# Designing a minibinder against a single-stranded DNA-binding protein

The target is the single-stranded DNA-binding protein from Cryobacterium.

Target sequence: MTLHTQQSLSGFIASEAQQSVTENGETRFSVRIGQPHFRREDNGSFTVLEPTFHDLVAYRATADRALTRFAKGDSFIAEGYVRNFEIERDGEIIQREEFIAKKIGHDLARTNYDVDRKTRRSATGPERDASAVQQVISAEATPVRTGSSVLGI

Starting binder: GNYEARIFLKDDGSIELIFFDADNPSNRVSYKFKNKEELLKFLKKAYEKNKDEFKDFDLEKIIKYVKDDPGDDVFLAFLYLLLKKEFLKQQ

Here is the predicted structure of the unmutated complex.
């Protein structure tokens, strides 16, 4: 049995996130991401090429979490796949590309964060389960201040 | 154009940057800095000179990246775009 792997993508968040809903009622998260391109040369220098920008999309639970947990400039690592598709605009077929993130996280080496390791308790009785669910629901129900917040640049 | 930046980190802590047209490499600009602090002064000045264009970059975060890890993705993207802007002004 061989090691199972998936495609990965890393970069940084380059736009405000956009939220939408699919025809099946699923949450959709969409954002532009940026990728630097560079290589180390044999002499110890390195070459930097023009950064590229792309679309990254997530769905359902991943989208719900991403909408409140990523901001412009955040470094990320995602696992998923590239989706190629066509759209018709004014009678023309236009090729489009996006990365579908099945998993997305902050790049550990480039992000300062704390991990909350609280786990759900068994049915044998931690009172905290009901409290923790209420707190999480209340926090997630609070609108994220996107687009309406007066955060100066 | 097809432009490239080349970064030399030298053992004495000095830094050299070269930005050039890969299709015509004699068309190039070179920058030499004694250390990271001099590089940061250059970046700050260039940022302020082009502030409207680069307002979406967090200068304080970029300064931290240069001090801690000059290979950071956001820093490299910022550096390239800034050098390209300065290069094209001189054409």
């Amino acid at each position: 049995m061989t090691l199972h792997t998936q495609q990965s993508l890393s970069g940084f968040i380059a736009s405000e996130a956009q939220q939408s809903v699919t025809e099946n009622g699923e949450t959709r998260f969409s954002v532009r991401i940026g990728q630097p391109h560079f290589r180390r040369e044999d002499n110890g220098s390195f070459t930097v090429l023009e950064p590229t920008f792309h679309d990254l999309v997530a769905y359902r639970a991943t989208a719900d979490r991403a909408l409140t947990r990523f901001a412009k400039g955040d470094s990320f690592i995602a696992e998923g796949y590239v989706r190629n598709f066509e759209i018709e605009r004014d009678g023309e077929i236009i090729q489009r590309e996006e990365f579908i993130a099945k998993k997305i996280g902050h790049d550990l080496a480039r992000t300062n964060y704390d991990v909350d390791r609280k786990t759900r308790r068994s049915a044998t009785g931690p009172e905290r389960d009901a409290s923790a669910v209420q707190q999480v629901i209340s926090a997630e129900a609070t609108p994220v201040r996107t687009g309406s917040s007066v955060l100066g640049i | 154009g097809n432009y490239e930046a080349r970064i030399f980190l030298k053992d004495d802590g000095s830094i050299e940057l070269i930005f050039f047209d890969a299709d015509n490499p004699s068309n190039r600009v070179s920058y030499k800095f004694k250390n990271k602090e001099e590089l940061l002064k250059f970046l700050k000045k260039a940022y302020e000179k082009n502030k409207d264009e680069f307002k979406d970059f967090d200068l304080e975060k970029i300064i931290k990246y240069v001090k801690d890890d000059p290979g950071d993705d956001v820093f490299l993207a910022f550096l390239y775009l800034l050098l390209k802007k300065e290069f094209l002004k001189q054409q």

All structures and binding outcomes here are computer predictions, not measurements.

## The first strand and the approach to helix 3

The first mutant combines Ala5Leu and Asp72Tyr. Binder Ala5 pairs its backbone with target Val48, while Asp72, in helix 3, forms a salt bridge with target Arg110. This variant gains predicted affinity and becomes the current lead. The binder shifts, Leu5 adds side-chain packing to the backbone pairing, and Tyr72 rests against Arg110. The extra packing probably outweighs the lost salt bridge, though neither substitution is tested alone.

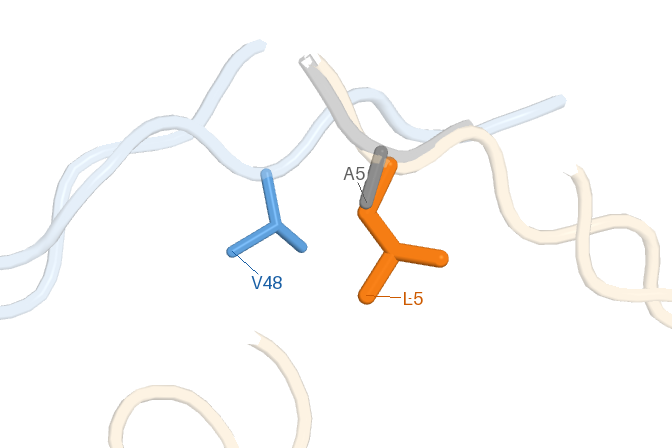
Ala5Leu beside target Val48, with the old side chain gray, the new one orange and the target blue. Each close-up shows one of several predicted models, with close polar atoms joined by dashes; the text counts only contacts that most of the models share.

Next come Arg6Gly and Asp73Ser. Binder Arg6 contacts target Glu41, Ser45 and Thr47, and Asp73 meets target Phe12, Pro36 and Ser75. With these introduced, predicted affinity falls sharply, and the lead stands. Gly6 only grazes target Phe46, and Ser73 keeps just Pro36, so the shorter side chains probably surrender too much contact.

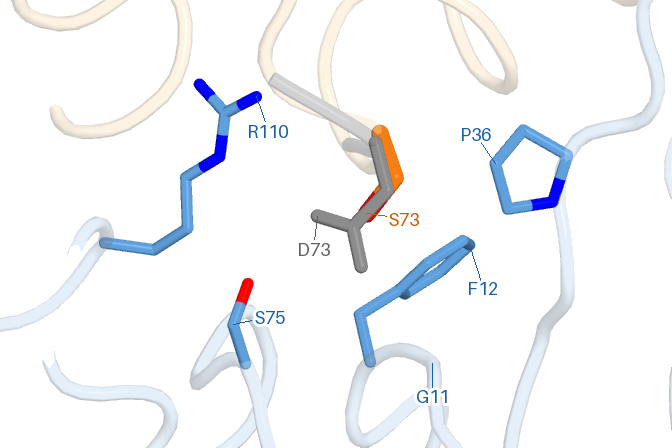
Asp73Ser near target Phe12, Pro36, Ser75 and Arg110.

Asp68Glu and Asp69Gly alter the end of helix 2 and the following loop. Binder Asp68 has no lasting partner, while Asp69 pairs with target Arg110. If both are introduced, binding is expected to improve, so they are carried forward. Neither new residue makes much contact, but binder Pro70 settles against target Arg110 and Thr111. Glycine's flexibility may let the loop sit better.

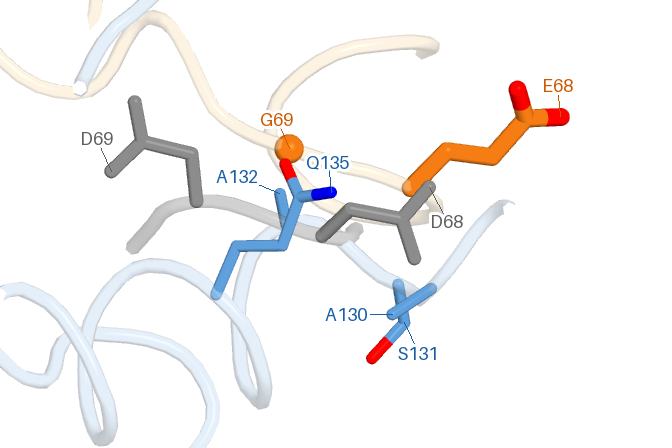
Asp68Glu and Asp69Gly, with the old binder overlaid on the new pose and target Ala130, Ser131, Ala132 and Gln135 drawn.

## Helix 3 and the surrounding contacts

Leu9Tyr, Lys36Gly, Pro70Glu and Tyr80Trp come together. Binder Leu9, in strand 1, touches target Leu151, and Lys36, in helix 1, has no stable contact. Pro70 lies along target Ala109 to Asn112, and Tyr80, in helix 3, along target Val48 to Pro51. The variant loses predicted affinity and is dropped. Tyr9 moves to target Phe46, Glu70 and Trp80 add hydrogen bonds, and binder Lys84 loses its salt bridge to target Glu50. The shifted pose may cost more than the new bonds repay.

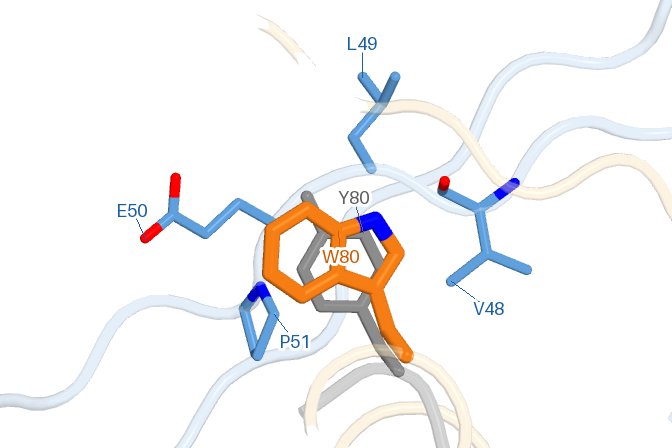
Tyr80Trp beside target Val48, Leu49, Glu50 and Pro51.

Another mutant carries Phe57Pro, Tyr65Trp, Asp73Thr and Ala77Ile. Binder Phe57, in a loop, brushes target Phe12 and Phe53, and Tyr65, in helix 2, hydrogen-bonds to target Gly73. Asp73 now pairs with target Arg110, and Ala77 sits against target Phe12 and Pro51. With these introduced, modelled affinity drops steeply, and the lead is unchanged. Pro57 loses contact, Thr73 gives up the salt bridge, and Ile77 reaches target Pro36 as the binder moves. Lost charge pairing and crowding at 77 are plausible causes.

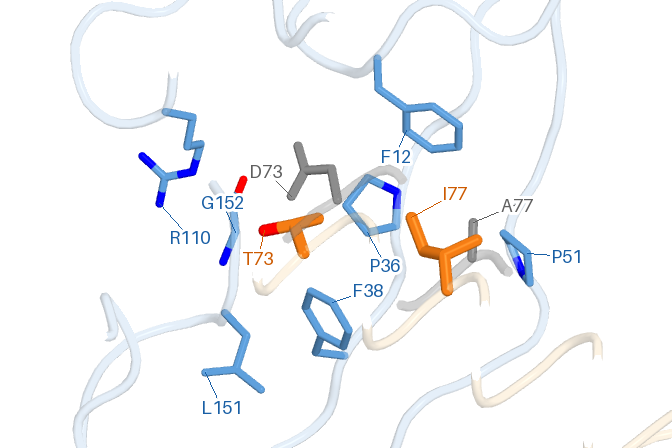
Asp73Thr and Ala77Ile among target Phe12, Pro36, Phe38, Pro51 and Arg110.

Now take Arg6Glu, Ile7Val, Asp56Tyr and Leu76Tyr. Binder Arg6 bridges to target Glu41, and Ile7 meets target Phe46 and Val48. Loop residue Asp56 skims target Ala14 and Lys72, while Leu76 touches target Phe38, Val48 and Ile153. If all four are introduced, binding is predicted to improve, making this the current lead.

Tyr56 lies against target Ala14, Arg32 and Phe53 and hydrogen-bonds to Arg32. Tyr76 adds target Phe46 and Leu151, bonding to the latter's backbone. Tyrosine offers both a broad ring and a hydroxyl, which probably suits these sites enough to offset placing Glu6 near the negative Glu41.

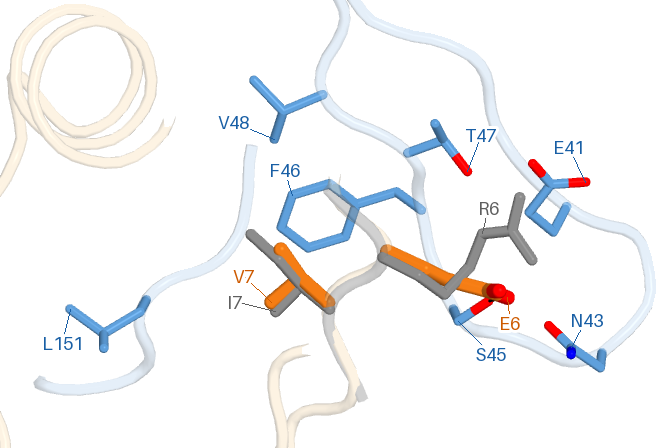
Arg6Glu and Ile7Val beside target Glu41, Ser45, Phe46, Thr47 and Val48.

Lys61Arg and Tyr80Phe follow. Binder Lys61, in helix 2, bonds to the backbone of target Lys72 and pairs with target Asp74, while Tyr80 covers target Val48 to Pro51. This variant roughly keeps its predicted affinity and is not adopted. Arg61 retains both polar links and Phe80 the same packing, suggesting that the hydroxyl at 80 is dispensable.

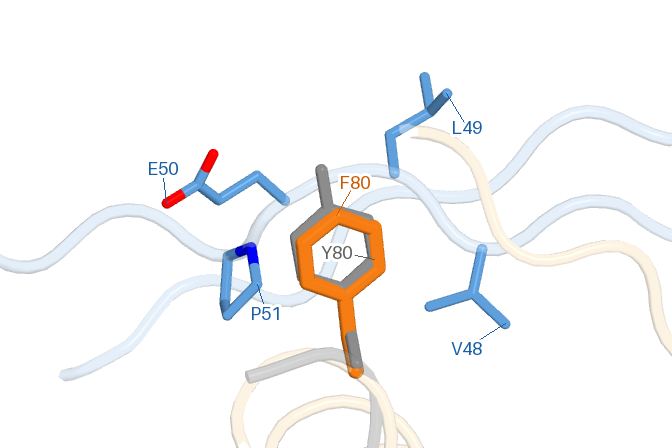
Tyr80Phe against target Val48 to Pro51.

The next mutant joins Ile15Ala, in strand 2, with Asp73Met, Tyr76Val and Ala77Trp. Binder Ile15 and Tyr76 both touch target Leu151, Asp73 pairs with target Arg110, and Ala77 faces target Phe12 and Pro51. With these introduced, computed affinity falls a long way, and none is kept. Ala15 and Val76 release Leu151, Met73 meets target Phe46, and Trp77 trades Pro51 for target Pro36. Removing bulk in one place and adding it in another likely unseats the helix.

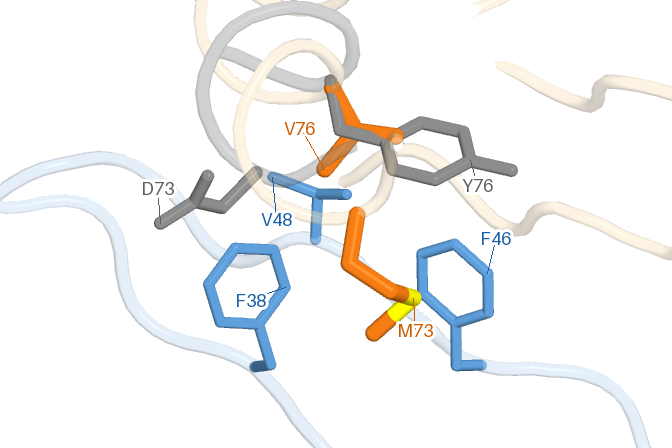
Tyr76Val and Asp73Met near target Phe38, Phe46 and Val48, with the old binder overlaid on the new pose.

Lys36Phe and Lys61Leu replace two charges with hydrophobic groups. In the current lead, Lys36 bonds to the backbone of target Ser149, and Lys61 holds target Lys72 and Asp74. If both are introduced, binding is expected to weaken greatly, so the lysines stay. Phe36 finds no lasting partner, and Leu61 only brushes Lys72. The likely reason is that neither side chain can form hydrogen bonds or salt bridges.

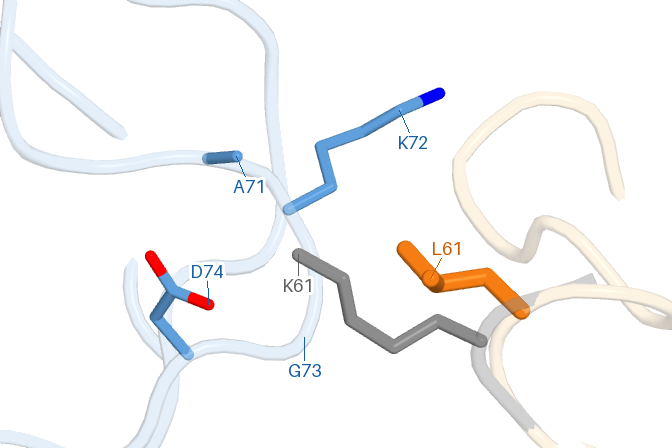
Lys61Leu beside target Ala71, Lys72, Gly73 and Asp74.

## Along the paired strands

Leu5Val and Leu9Tyr both lie in strand 1, where Leu5 touches target Val48 and Leu9 touches target Phe46 and Leu151. The variant loses modelled affinity and is set aside. Val5 keeps only the backbone pairing, and Tyr9 exchanges Leu151 for target Ile153. Either loss of leucine packing could be responsible.

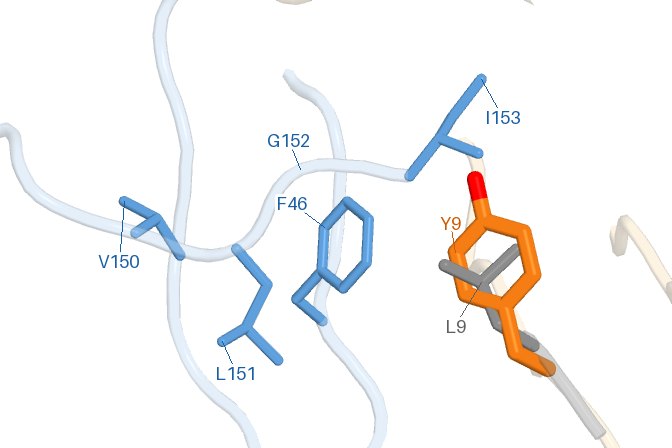
Leu9Tyr near target Phe46, Leu151 and Ile153.

Consider Leu5Tyr, Val7Ile, Val66Tyr and Tyr80Trp. Binder Leu5 and Val7 pair with target Val48 and Phe46, Val66 in helix 2 grazes target Leu151, and Tyr80 covers target Val48 to Pro51. With these introduced, predicted affinity falls, and the lead remains. Tyr66 makes no stable contact and the others keep their partners, so the local contacts explain little. Elsewhere, binder Leu9 loses Leu151 and Tyr56 loses target Ala14.

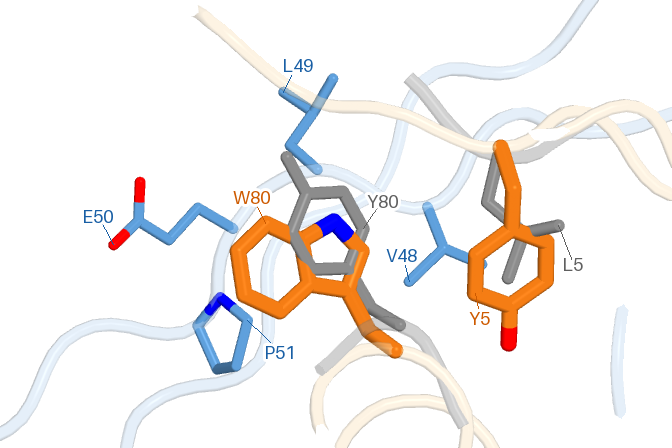
Tyr80Trp and Leu5Tyr around target Val48 to Pro51.

Glu4Ile, Lys67Arg, Asp73Glu and Lys84Met each replace a charged residue. Binder Glu4, Asp73 and Lys84 pair with target Arg39, Arg110 and Glu50, respectively, while Lys67 skims target Ser149. If all are introduced, predicted binding stays about the same, and the lead is retained. Glu73 preserves its salt bridge, whereas Ile4 and Met84 lose theirs. Those two bridges may contribute little, as is common where water competes for charges.

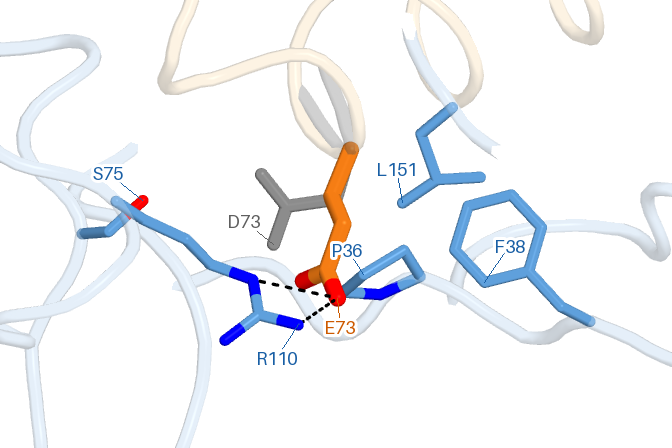
Asp73Glu beside target Pro36, Phe38 and Arg110.

## The binder's loops and the face of helix 3

Val7Ile, Tyr56Asp, Tyr72Phe and Leu81Asn form the next mutant. Binder Val7 pairs with target Phe46, and Tyr56 covers target Ala14, Arg32 and Phe53. Tyr72 now lies along target Val150 to Gly152, with a hydrogen bond to the backbone, and Leu81 touches target Pro51 and Phe53. The variant loses a great deal of predicted affinity and is discarded. Ile7 adds target Val48, but Asp56 and Asn81 make only faint contacts, and Phe72 moves to target Arg110. Losing packing at several sites probably explains the drop.

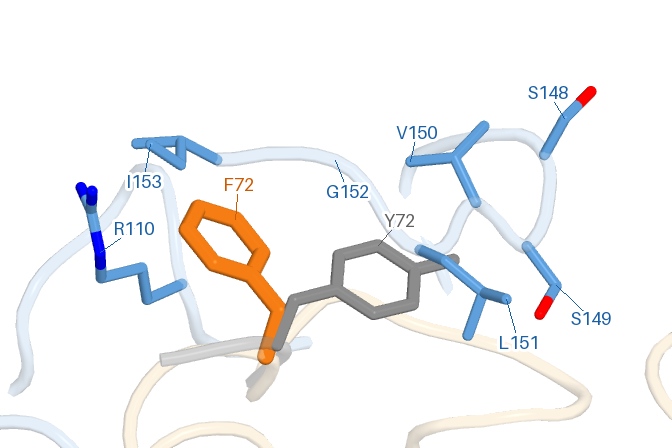
Tyr72Phe with target Arg110 and Ser148 to Ile153.

Leu5Tyr returns alongside Pro70Arg. Binder Leu5 rests on target Val48, and Pro70 on target Arg110, Thr111 and Asn112. With this pair introduced, computed affinity declines, so neither is kept. Tyr5 holds its contacts, while Arg70 merely grazes Arg110. Losing proline's shape and bringing like charges together may hurt, although a cost from Tyr5 cannot be excluded.

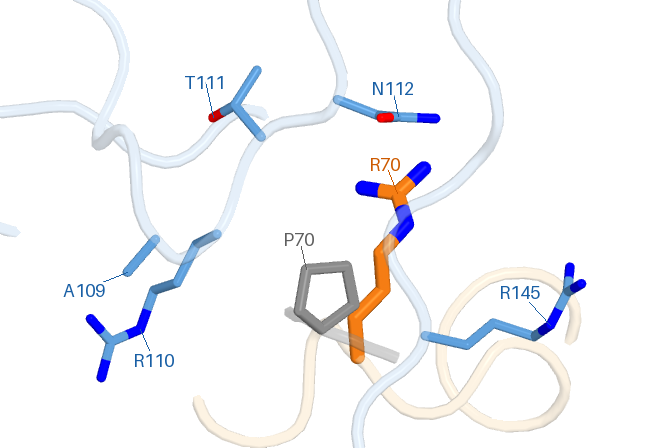
Pro70Arg near target Ala109 to Asn112.

Phe57Leu and Phe75Leu remove two rings. Binder Phe57 now sits against target Phe12 and Phe53, while Phe75 just reaches target Leu151. If both are introduced, binding is predicted to weaken, and the lead holds. Leu57 leaves the aromatic pair, Leu75 has no lasting contact, and neighboring Tyr56 loses target Arg32. Phe57 may both supply packing and position its loop.

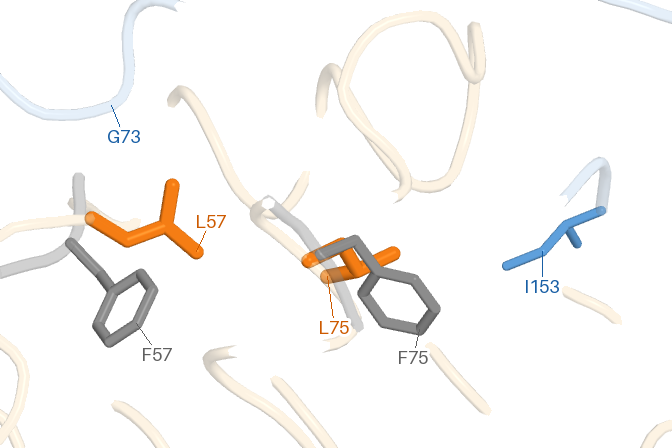
Phe57Leu and Phe75Leu with target Gly73 and Ile153, the old binder overlaid on the new pose.

Ala77Leu and Tyr80Lys share a face of helix 3. Binder Ala77 touches target Phe12 and Pro51, and Tyr80 spans target Val48 to Pro51. This variant suffers a large loss of predicted affinity and is not kept. Leu77 retains its partners, while Lys80 gains a salt bridge to target Glu50 but leaves Pro51, and the binder shifts. The new charge pair apparently cannot offset the missing ring, the added bulk at 77, or both.

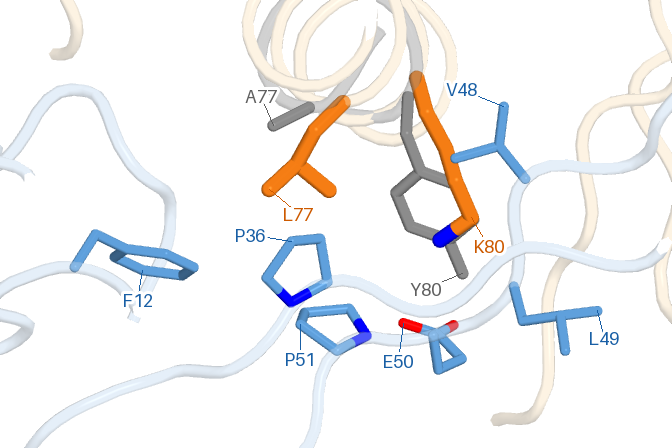
Tyr80Lys and Ala77Leu near target Phe12 and Val48 to Pro51, with the old binder overlaid on the new pose.

## The whole interface

The best design carries Ala5Leu, Arg6Glu, Ile7Val, Asp56Tyr, Asp68Glu, Asp69Gly, Asp72Tyr and Leu76Tyr. It is predicted to bind far better than the starting binder, with a confidently modelled interface.

Final binder: GNYELEVFLKDDGSIELIFFDADNPSNRVSYKFKNKEELLKFLKKAYEKNKDEFKYFDLEKIIKYVKEGPGYDVFYAFLYLLLKKEFLKQQ

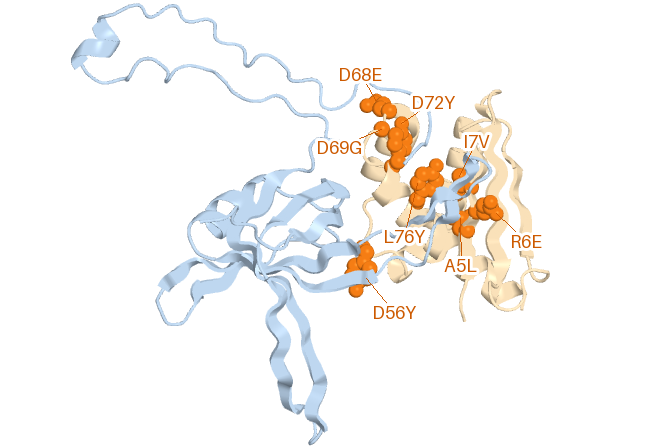
The final complex, with the target pale blue, the binder pale orange and side chains that differ from the start as orange spheres.

Because every mutant combines substitutions, preferences at single positions are inferences. The predictions favor a binder strand whose positions 5 and 7 pair with target Val48 and Phe46, with leucines at 5 and 9. In helix 3, they favor tyrosines at 72 and 76 against the target's tail around Leu151, a small Ala77, tyrosine or phenylalanine at 80, and a hydrophobic Leu81. In the binder's loops, they favor aromatic residues at 56 and 57 near target Phe53, and Gly69 followed by Pro70.

The favored charges are lysine or arginine at binder position 61, facing target Asp74, and aspartate or glutamate at 73, facing target Arg110. Those at 4 and 84 appear more expendable. The predictions argue against neutralizing 61 or 73, enlarging 77, placing tyrosine at 5 or 9, putting tryptophan or lysine at 80, and trimming the rings that cover the target's hydrophobic patches.